Mutating a nanobody against a Bacillales resolvase/invertase-type recombinase

The starting design is a nanobody whose three CDR loops sit across a helix, a loop and a strand of a Bacillales protein containing a resolvase/invertase-type recombinase catalytic domain. All structures here are computer models, and effects on binding are predicted from their interfaces rather than measured.

Target sequence: MKAIYVRVSTEEQAIKGSSIDSQIEACVKKAGTTNVLKYADEGFSGELLERPALNRLREDARKGLITELICYDPDRLSRKLMNQLIIDDELRKKGIVLTFVNGEYADSPEGQLFFFNERSHF

Starting nanobody: EVQLVESGGGLVQPGRSLTLSCAASGSTLRYYKVGWYRQAPGKQRELVAAILVSYPDYADSVKGRFTISRDNAKNSIYLQMNSLRPEDTALYYCARIASKPGERTYWGQGTQVTVSS

Residues are numbered sequentially along each chain, without an antibody scheme. The nanobody's CDR2 covers the target helix around Ile24 to Lys29 and the following loop, Gly32 to Thr34. CDR1 reaches target Ile20, Asp21, Thr34 and Lys38, while CDR3 lies beside the strand from Leu37 to Tyr39. This is the first working design.

K33Q, in CDR1, is predicted to be severely damaging. Lys33 rests against target Thr34 and hydrogen-bonds to its backbone, whereas the glutamine design cannot be placed reliably. Glutamine can also donate hydrogen bonds, so the missing ingredient may be lysine's reach or charge.

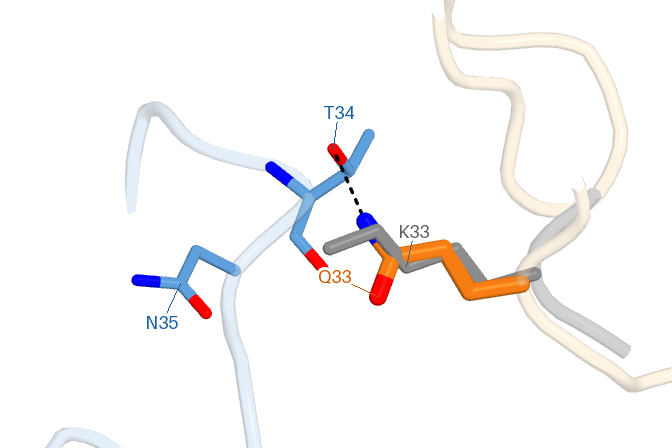
K33Q beside target Thr34 and Asn35, with the old side chain in gray, the new one in orange and target residues in blue. Each close-up shows one of several predicted models, with close polar atoms joined by dashes; the text follows the consensus of the predictions, so the two can differ.

Y55L, in CDR2, scores below the working design. Tyr55 spans target Val28, Lys29, Gly32 and Thr33, where helix turns into loop, and hydrogen-bonds to the Gly32 backbone. With leucine the pose is uncertain, perhaps because it offers neither a broad ring nor a hydroxyl.

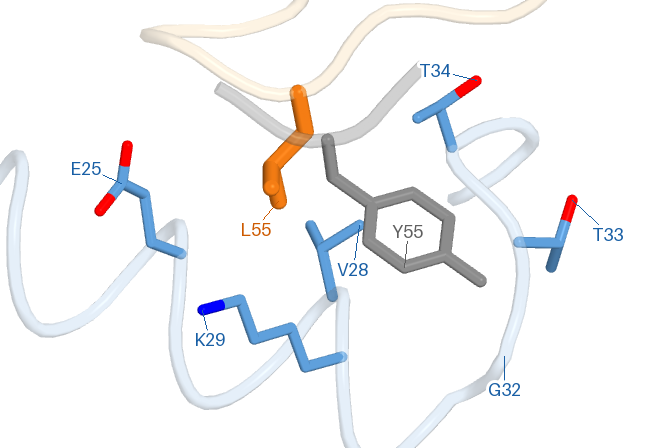
Y55L among target Val28, Lys29, Gly32 and Thr33.

Y55E ranks far lower than the working design, and no dependable pose emerges. Glutamate would put a negative charge near target Val28 and the backbone carbonyls at the helix end, probably a poor substitute for an aromatic ring.

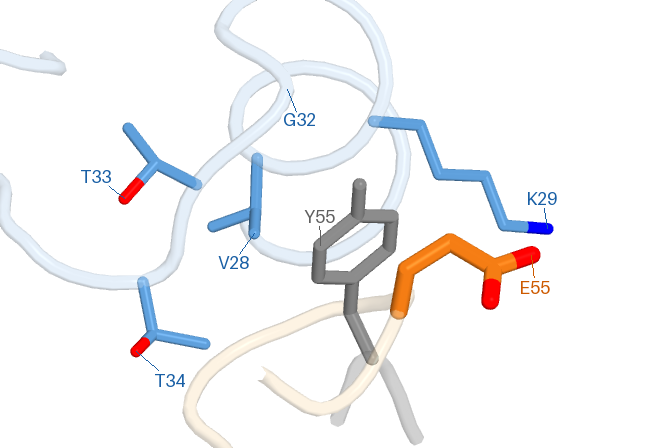
Y55E laid onto the earlier pose, near target Val28, Lys29 and Gly32.

L52Y and V53D together are predicted to impair binding greatly. In CDR2, Leu52 contacts target Ile24, Val28 and Thr34, and Val53 contacts Asp21, Ile24 and Glu25. The mutant has no clear placement. Tyrosine may be too bulky, and aspartate may be repelled by the acidic helix, but their effects cannot be separated.

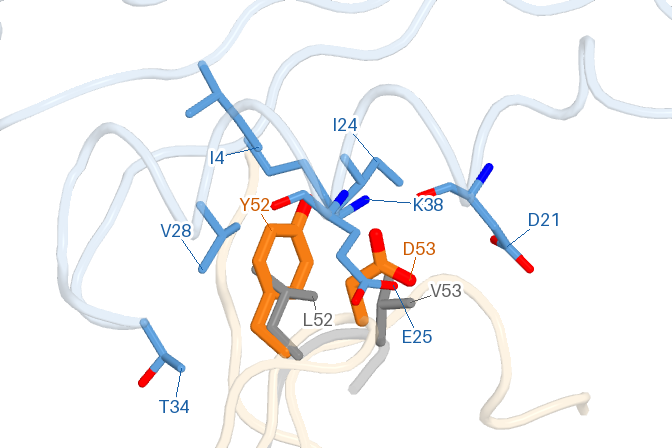
L52Y and V53D laid onto the earlier pose, near target Asp21, Ile24, Glu25 and Val28.

R30Y, in CDR1, is predicted to be damaging. Arg30 forms a salt bridge with target Asp21, which tyrosine cannot do. The new pose is too uncertain to show whether the cost comes from losing the charge or adding the ring.

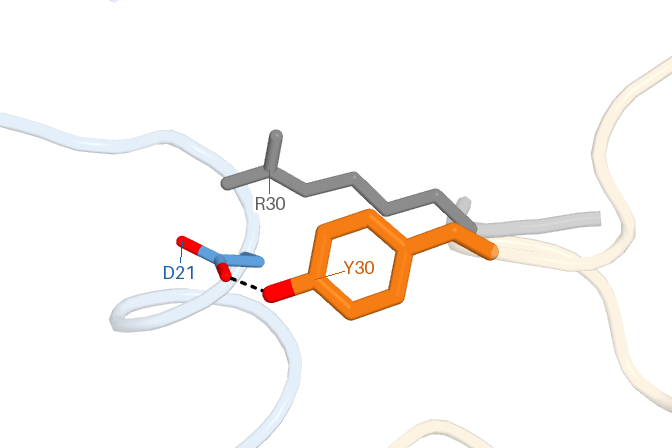
R30Y next to target Asp21.

D57H, in CDR2, scores far below the working design. Asp57 hydrogen-bonds to target Thr33 and Thr34, including the Thr34 backbone, while the histidine design finds no convincing position. A compact carboxylate seems better suited than an imidazole to these closely spaced donors.

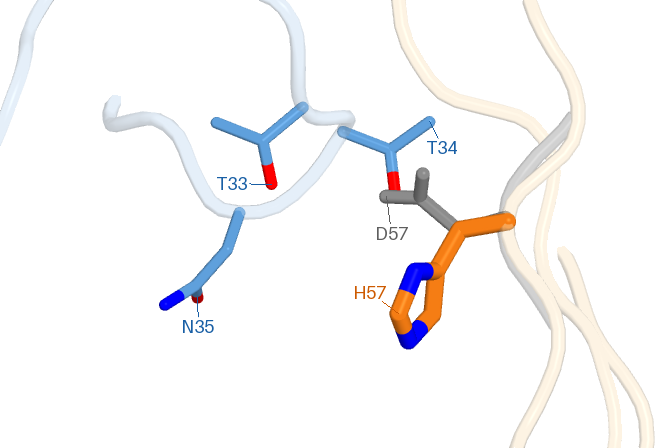
D57H laid onto the earlier pose, beside target Thr33, Thr34 and Asn35.

S99I, in CDR3, is predicted to impair binding sharply. Ser99 makes a backbone-to-backbone hydrogen bond with target Lys38, and the mutant gives no trustworthy pose. That contact does not itself explain a side-chain preference, though branched isoleucine might crowd the strand or reshape the loop.

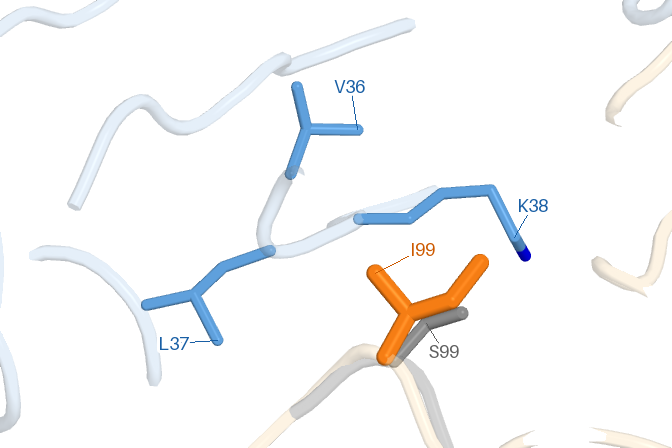
S99I laid onto the earlier pose, along target Val36, Leu37 and Lys38.

Y31G and L52I together are predicted to improve binding. In CDR1, Gly31 gives up the tyrosine's contacts with target Ile20 and Asp21 but keeps the backbone hydrogen bond to Lys38. Ile52 stays against target Val28 and Thr34 and leaves Ile24. These losses do not explain the gain, although glycine may let CDR1 settle more easily. Both mutations enter the working design.

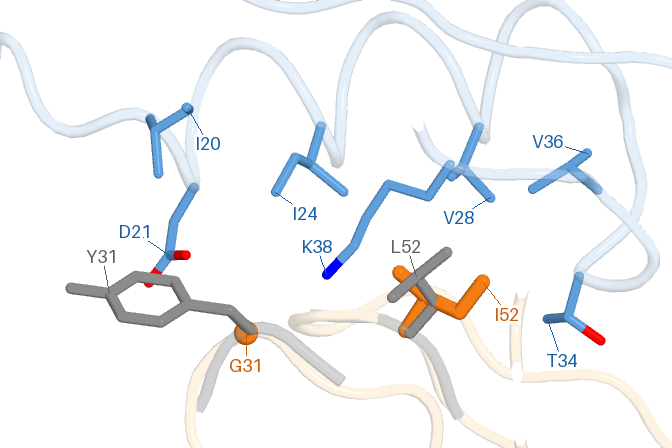
Y31G and L52I with target Ile20, Asp21, Ile24, Val28, Thr34 and Lys38.

K100L, in CDR3, is predicted to be advantageous. In the working design, Lys100 only grazes target Leu37 and Lys38, whereas leucine nestles against Leu37 and Tyr39. This hydrophobic contact plausibly outweighs the loss of the backbone bond between nanobody Ser99 and target Lys38. Leu100 is carried forward.

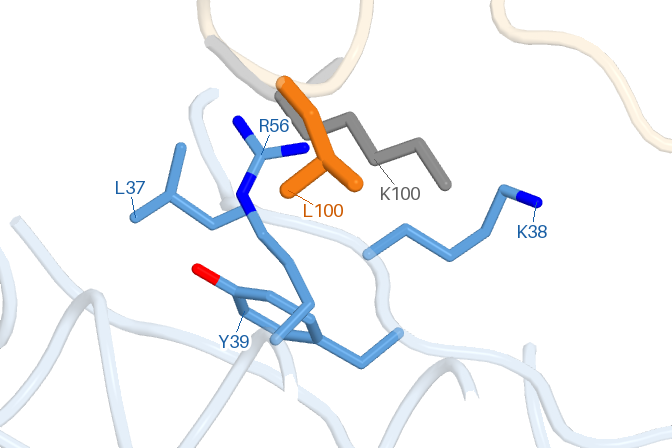
K100L beside target Leu37, Lys38, Tyr39 and Arg56.

L100E ranks lower than the new working design. Glutamate trades leucine's contacts with target Leu37 and Tyr39 for a salt bridge to Lys38. Nanobody Ser99 regains its backbone bond and Pro101 meets target Tyr39, but hydrogen bonds from Tyr55 to target Gly32 and from Pro101 to target Arg56 disappear. The added charge pair apparently does not repay these losses, and leucine stays.

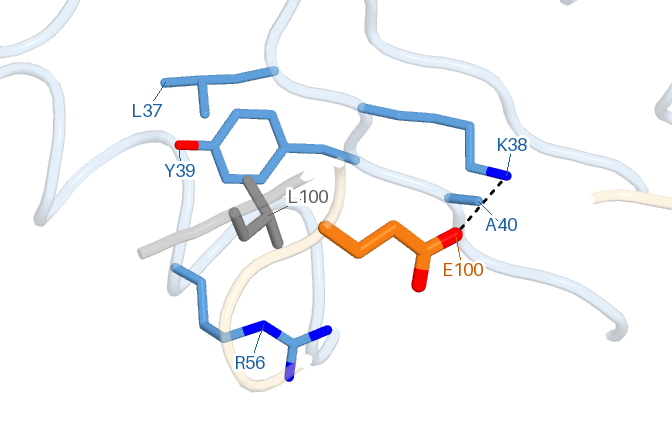
L100E beside target Leu37, Lys38, Tyr39 and Arg56.

The CDR2 pair I52A and P56S is predicted to be highly damaging. Ile52 lies against target Val28 and Thr34, while Pro56 hardly reaches Thr34. The mutant's placement is unresolved. Alanine may leave a hydrophobic gap and serine may loosen the loop, with either or both responsible.

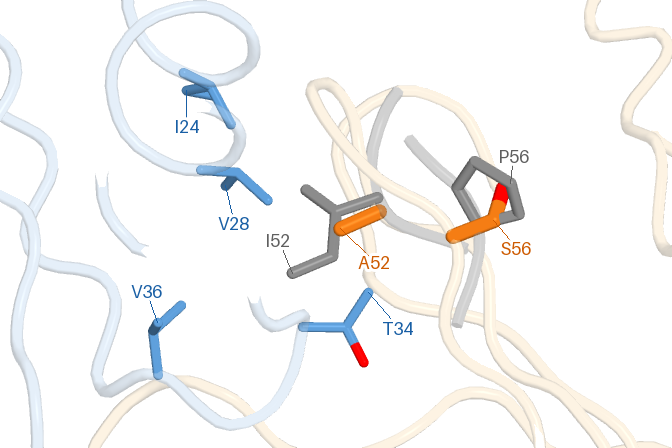
I52A and P56S laid onto the earlier pose, near target Ile24, Val28 and Thr34.

D57W ranks far below the working design. Tryptophan still touches target Thr34, but the aspartate's hydrogen bonds to Thr33 and Thr34 are gone. Together with D57H, this suggests that a ring cannot replace the polar network at this loop.

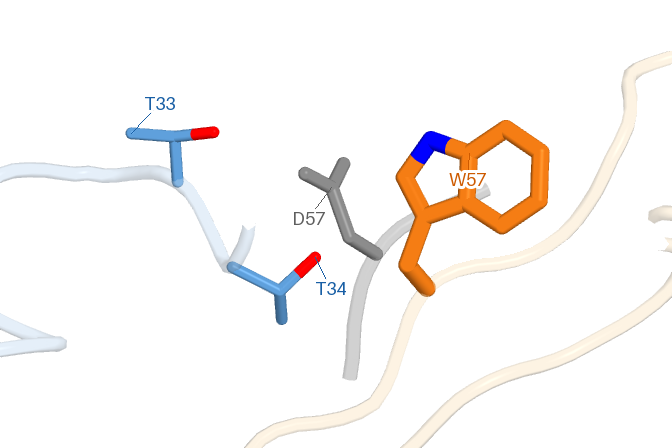
D57W next to target Thr33 and Thr34.

P56Y is predicted to impair binding. Proline and tyrosine both merely brush target Thr34, so the contacts offer no explanation. Proline's restricted backbone may help position its nanobody neighbours, Tyr55 and Asp57.

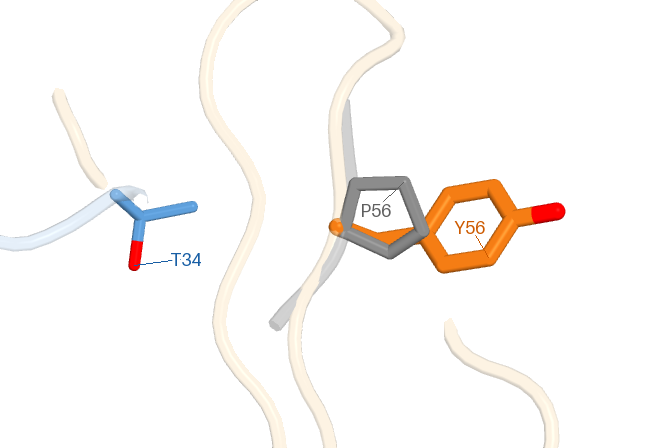
P56Y next to target Thr34.

I52L is predicted to be tolerated, scoring about level with the working design. Leucine keeps the contacts with target Val28 and Thr34 and recovers Ile24 without evident benefit, so Ile52 stays. Because this reversal changes so little, Y31G is the likelier source of the earlier paired gain.

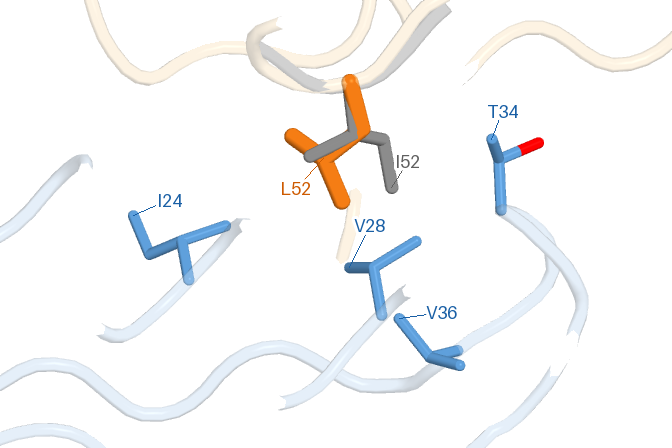
I52L among target Ile24, Val28, Thr34 and Val36.

Y55E, now made in the updated working design, scores far below it. Tyr55 here covers target Val28, Lys29 and Gly32 to Thr34 and bonds to the Gly32 backbone. Glutamate again leaves the pose in doubt, suggesting that gains elsewhere have not eased the reliance on tyrosine.

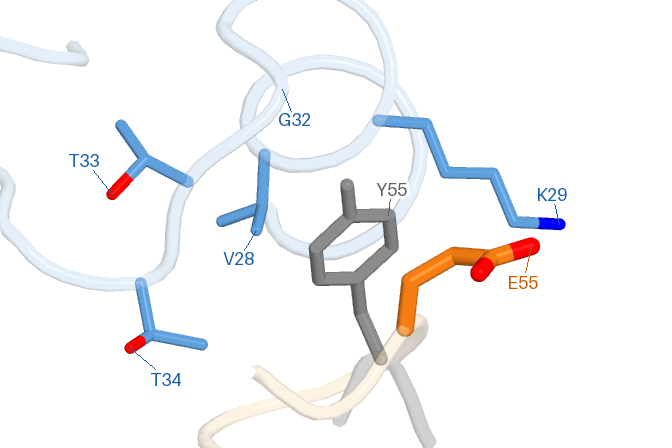
Y55E laid onto the earlier pose, near target Val28, Lys29, Gly32, Thr33 and Thr34.

R30G ranks higher than the working design and is kept. The salt bridge to target Asp21 goes, and Gly30 scarcely contacts that residue, but the backbone of nanobody Gly31 now hydrogen-bonds to it. Nanobody Val53 also loses contact with target Asp21 and Ile24. Adjacent glycines may let CDR1 bring its backbone to the helix. The earlier R30Y penalty could therefore reflect bulk more than lost charge, though that design still carries Tyr31.

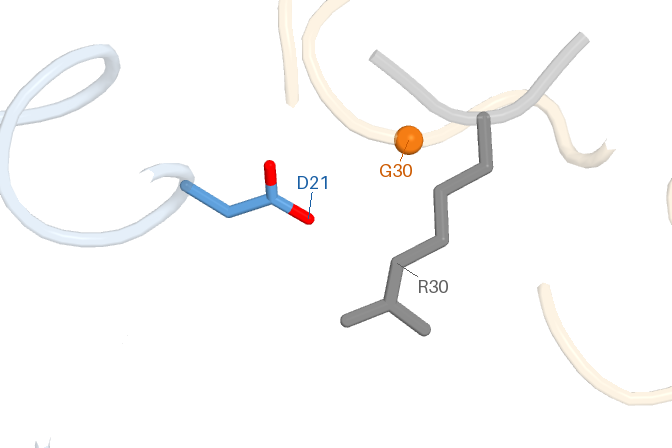
R30G next to target Asp21.

L100W scores below the working design. Leu100 now contacts target Leu37, Lys38, Tyr39 and Arg56, while tryptophan keeps only Tyr39 and Arg56. Nanobody Ser99 recovers its bond to target Lys38, but Pro101 loses its bond to target Arg56. The indole probably fits this surface less well than leucine does.

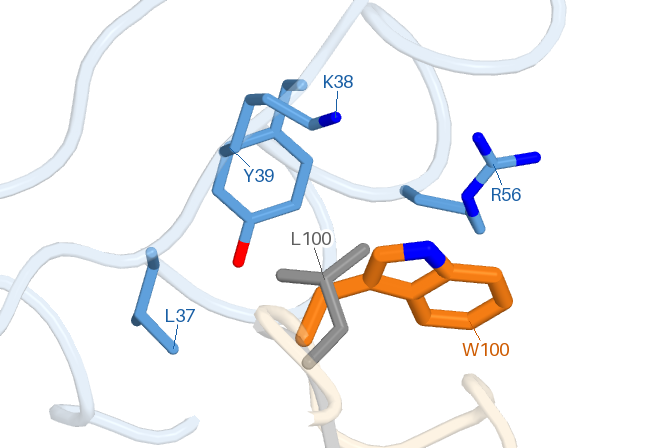
L100W beside target Leu37, Lys38, Tyr39 and Arg56.

The best design overall carries R30G, Y31G, L52I and K100L. It ranks far higher than the start, and its interface is predicted with confidence.

Final nanobody: EVQLVESGGGLVQPGRSLTLSCAASGSTLGGYKVGWYRQAPGKQRELVAAIIVSYPDYADSVKGRFTISRDNAKNSIYLQMNSLRPEDTALYYCARIASLPGERTYWGQGTQVTVSS

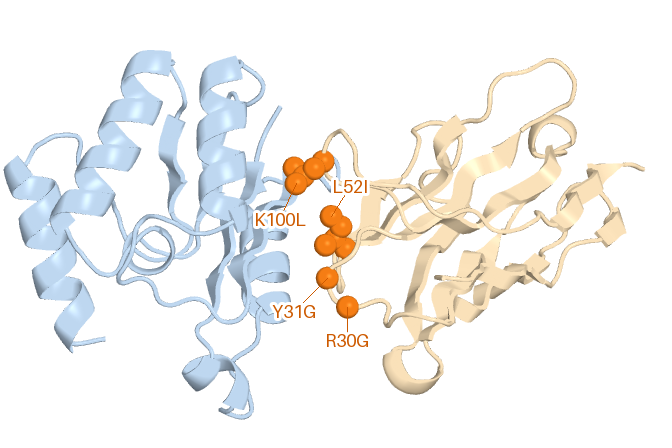
The whole final complex, with the target in pale blue, the nanobody in pale orange and side chains that differ from the start as orange spheres.

Against this target, the predictions favor a binder that grips the helix end and the loop after it. Nanobody Tyr55 supplies a ring over target Val28 and Lys29 and a hydrogen bond to Gly32, Asp57 a small carboxylate for Thr33 and Thr34, and Lys33 a long, charged donor for the Thr34 backbone. Leucine or isoleucine suits position 52, and proline is preferred at 56. Nanobody Val53 and Ser54 meet target Glu25, though neither is tested alone.

On the flanks, the predictions favor glycines at nanobody positions 30 and 31, with the Gly31 backbone bonding to target Asp21 and Lys38. In CDR3 they favor a small serine at 99 and a medium-sized hydrophobic side chain at 100 against target Leu37 and Tyr39, with the Pro101 backbone reaching target Arg56. They disfavor rings at nanobody positions 30, 57 and 100, glutamate at 55 or 100, and isoleucine at 99. A salt bridge alone is a poor guide here, since one design gains such a bridge and ranks lower, while another gives one up and ranks higher.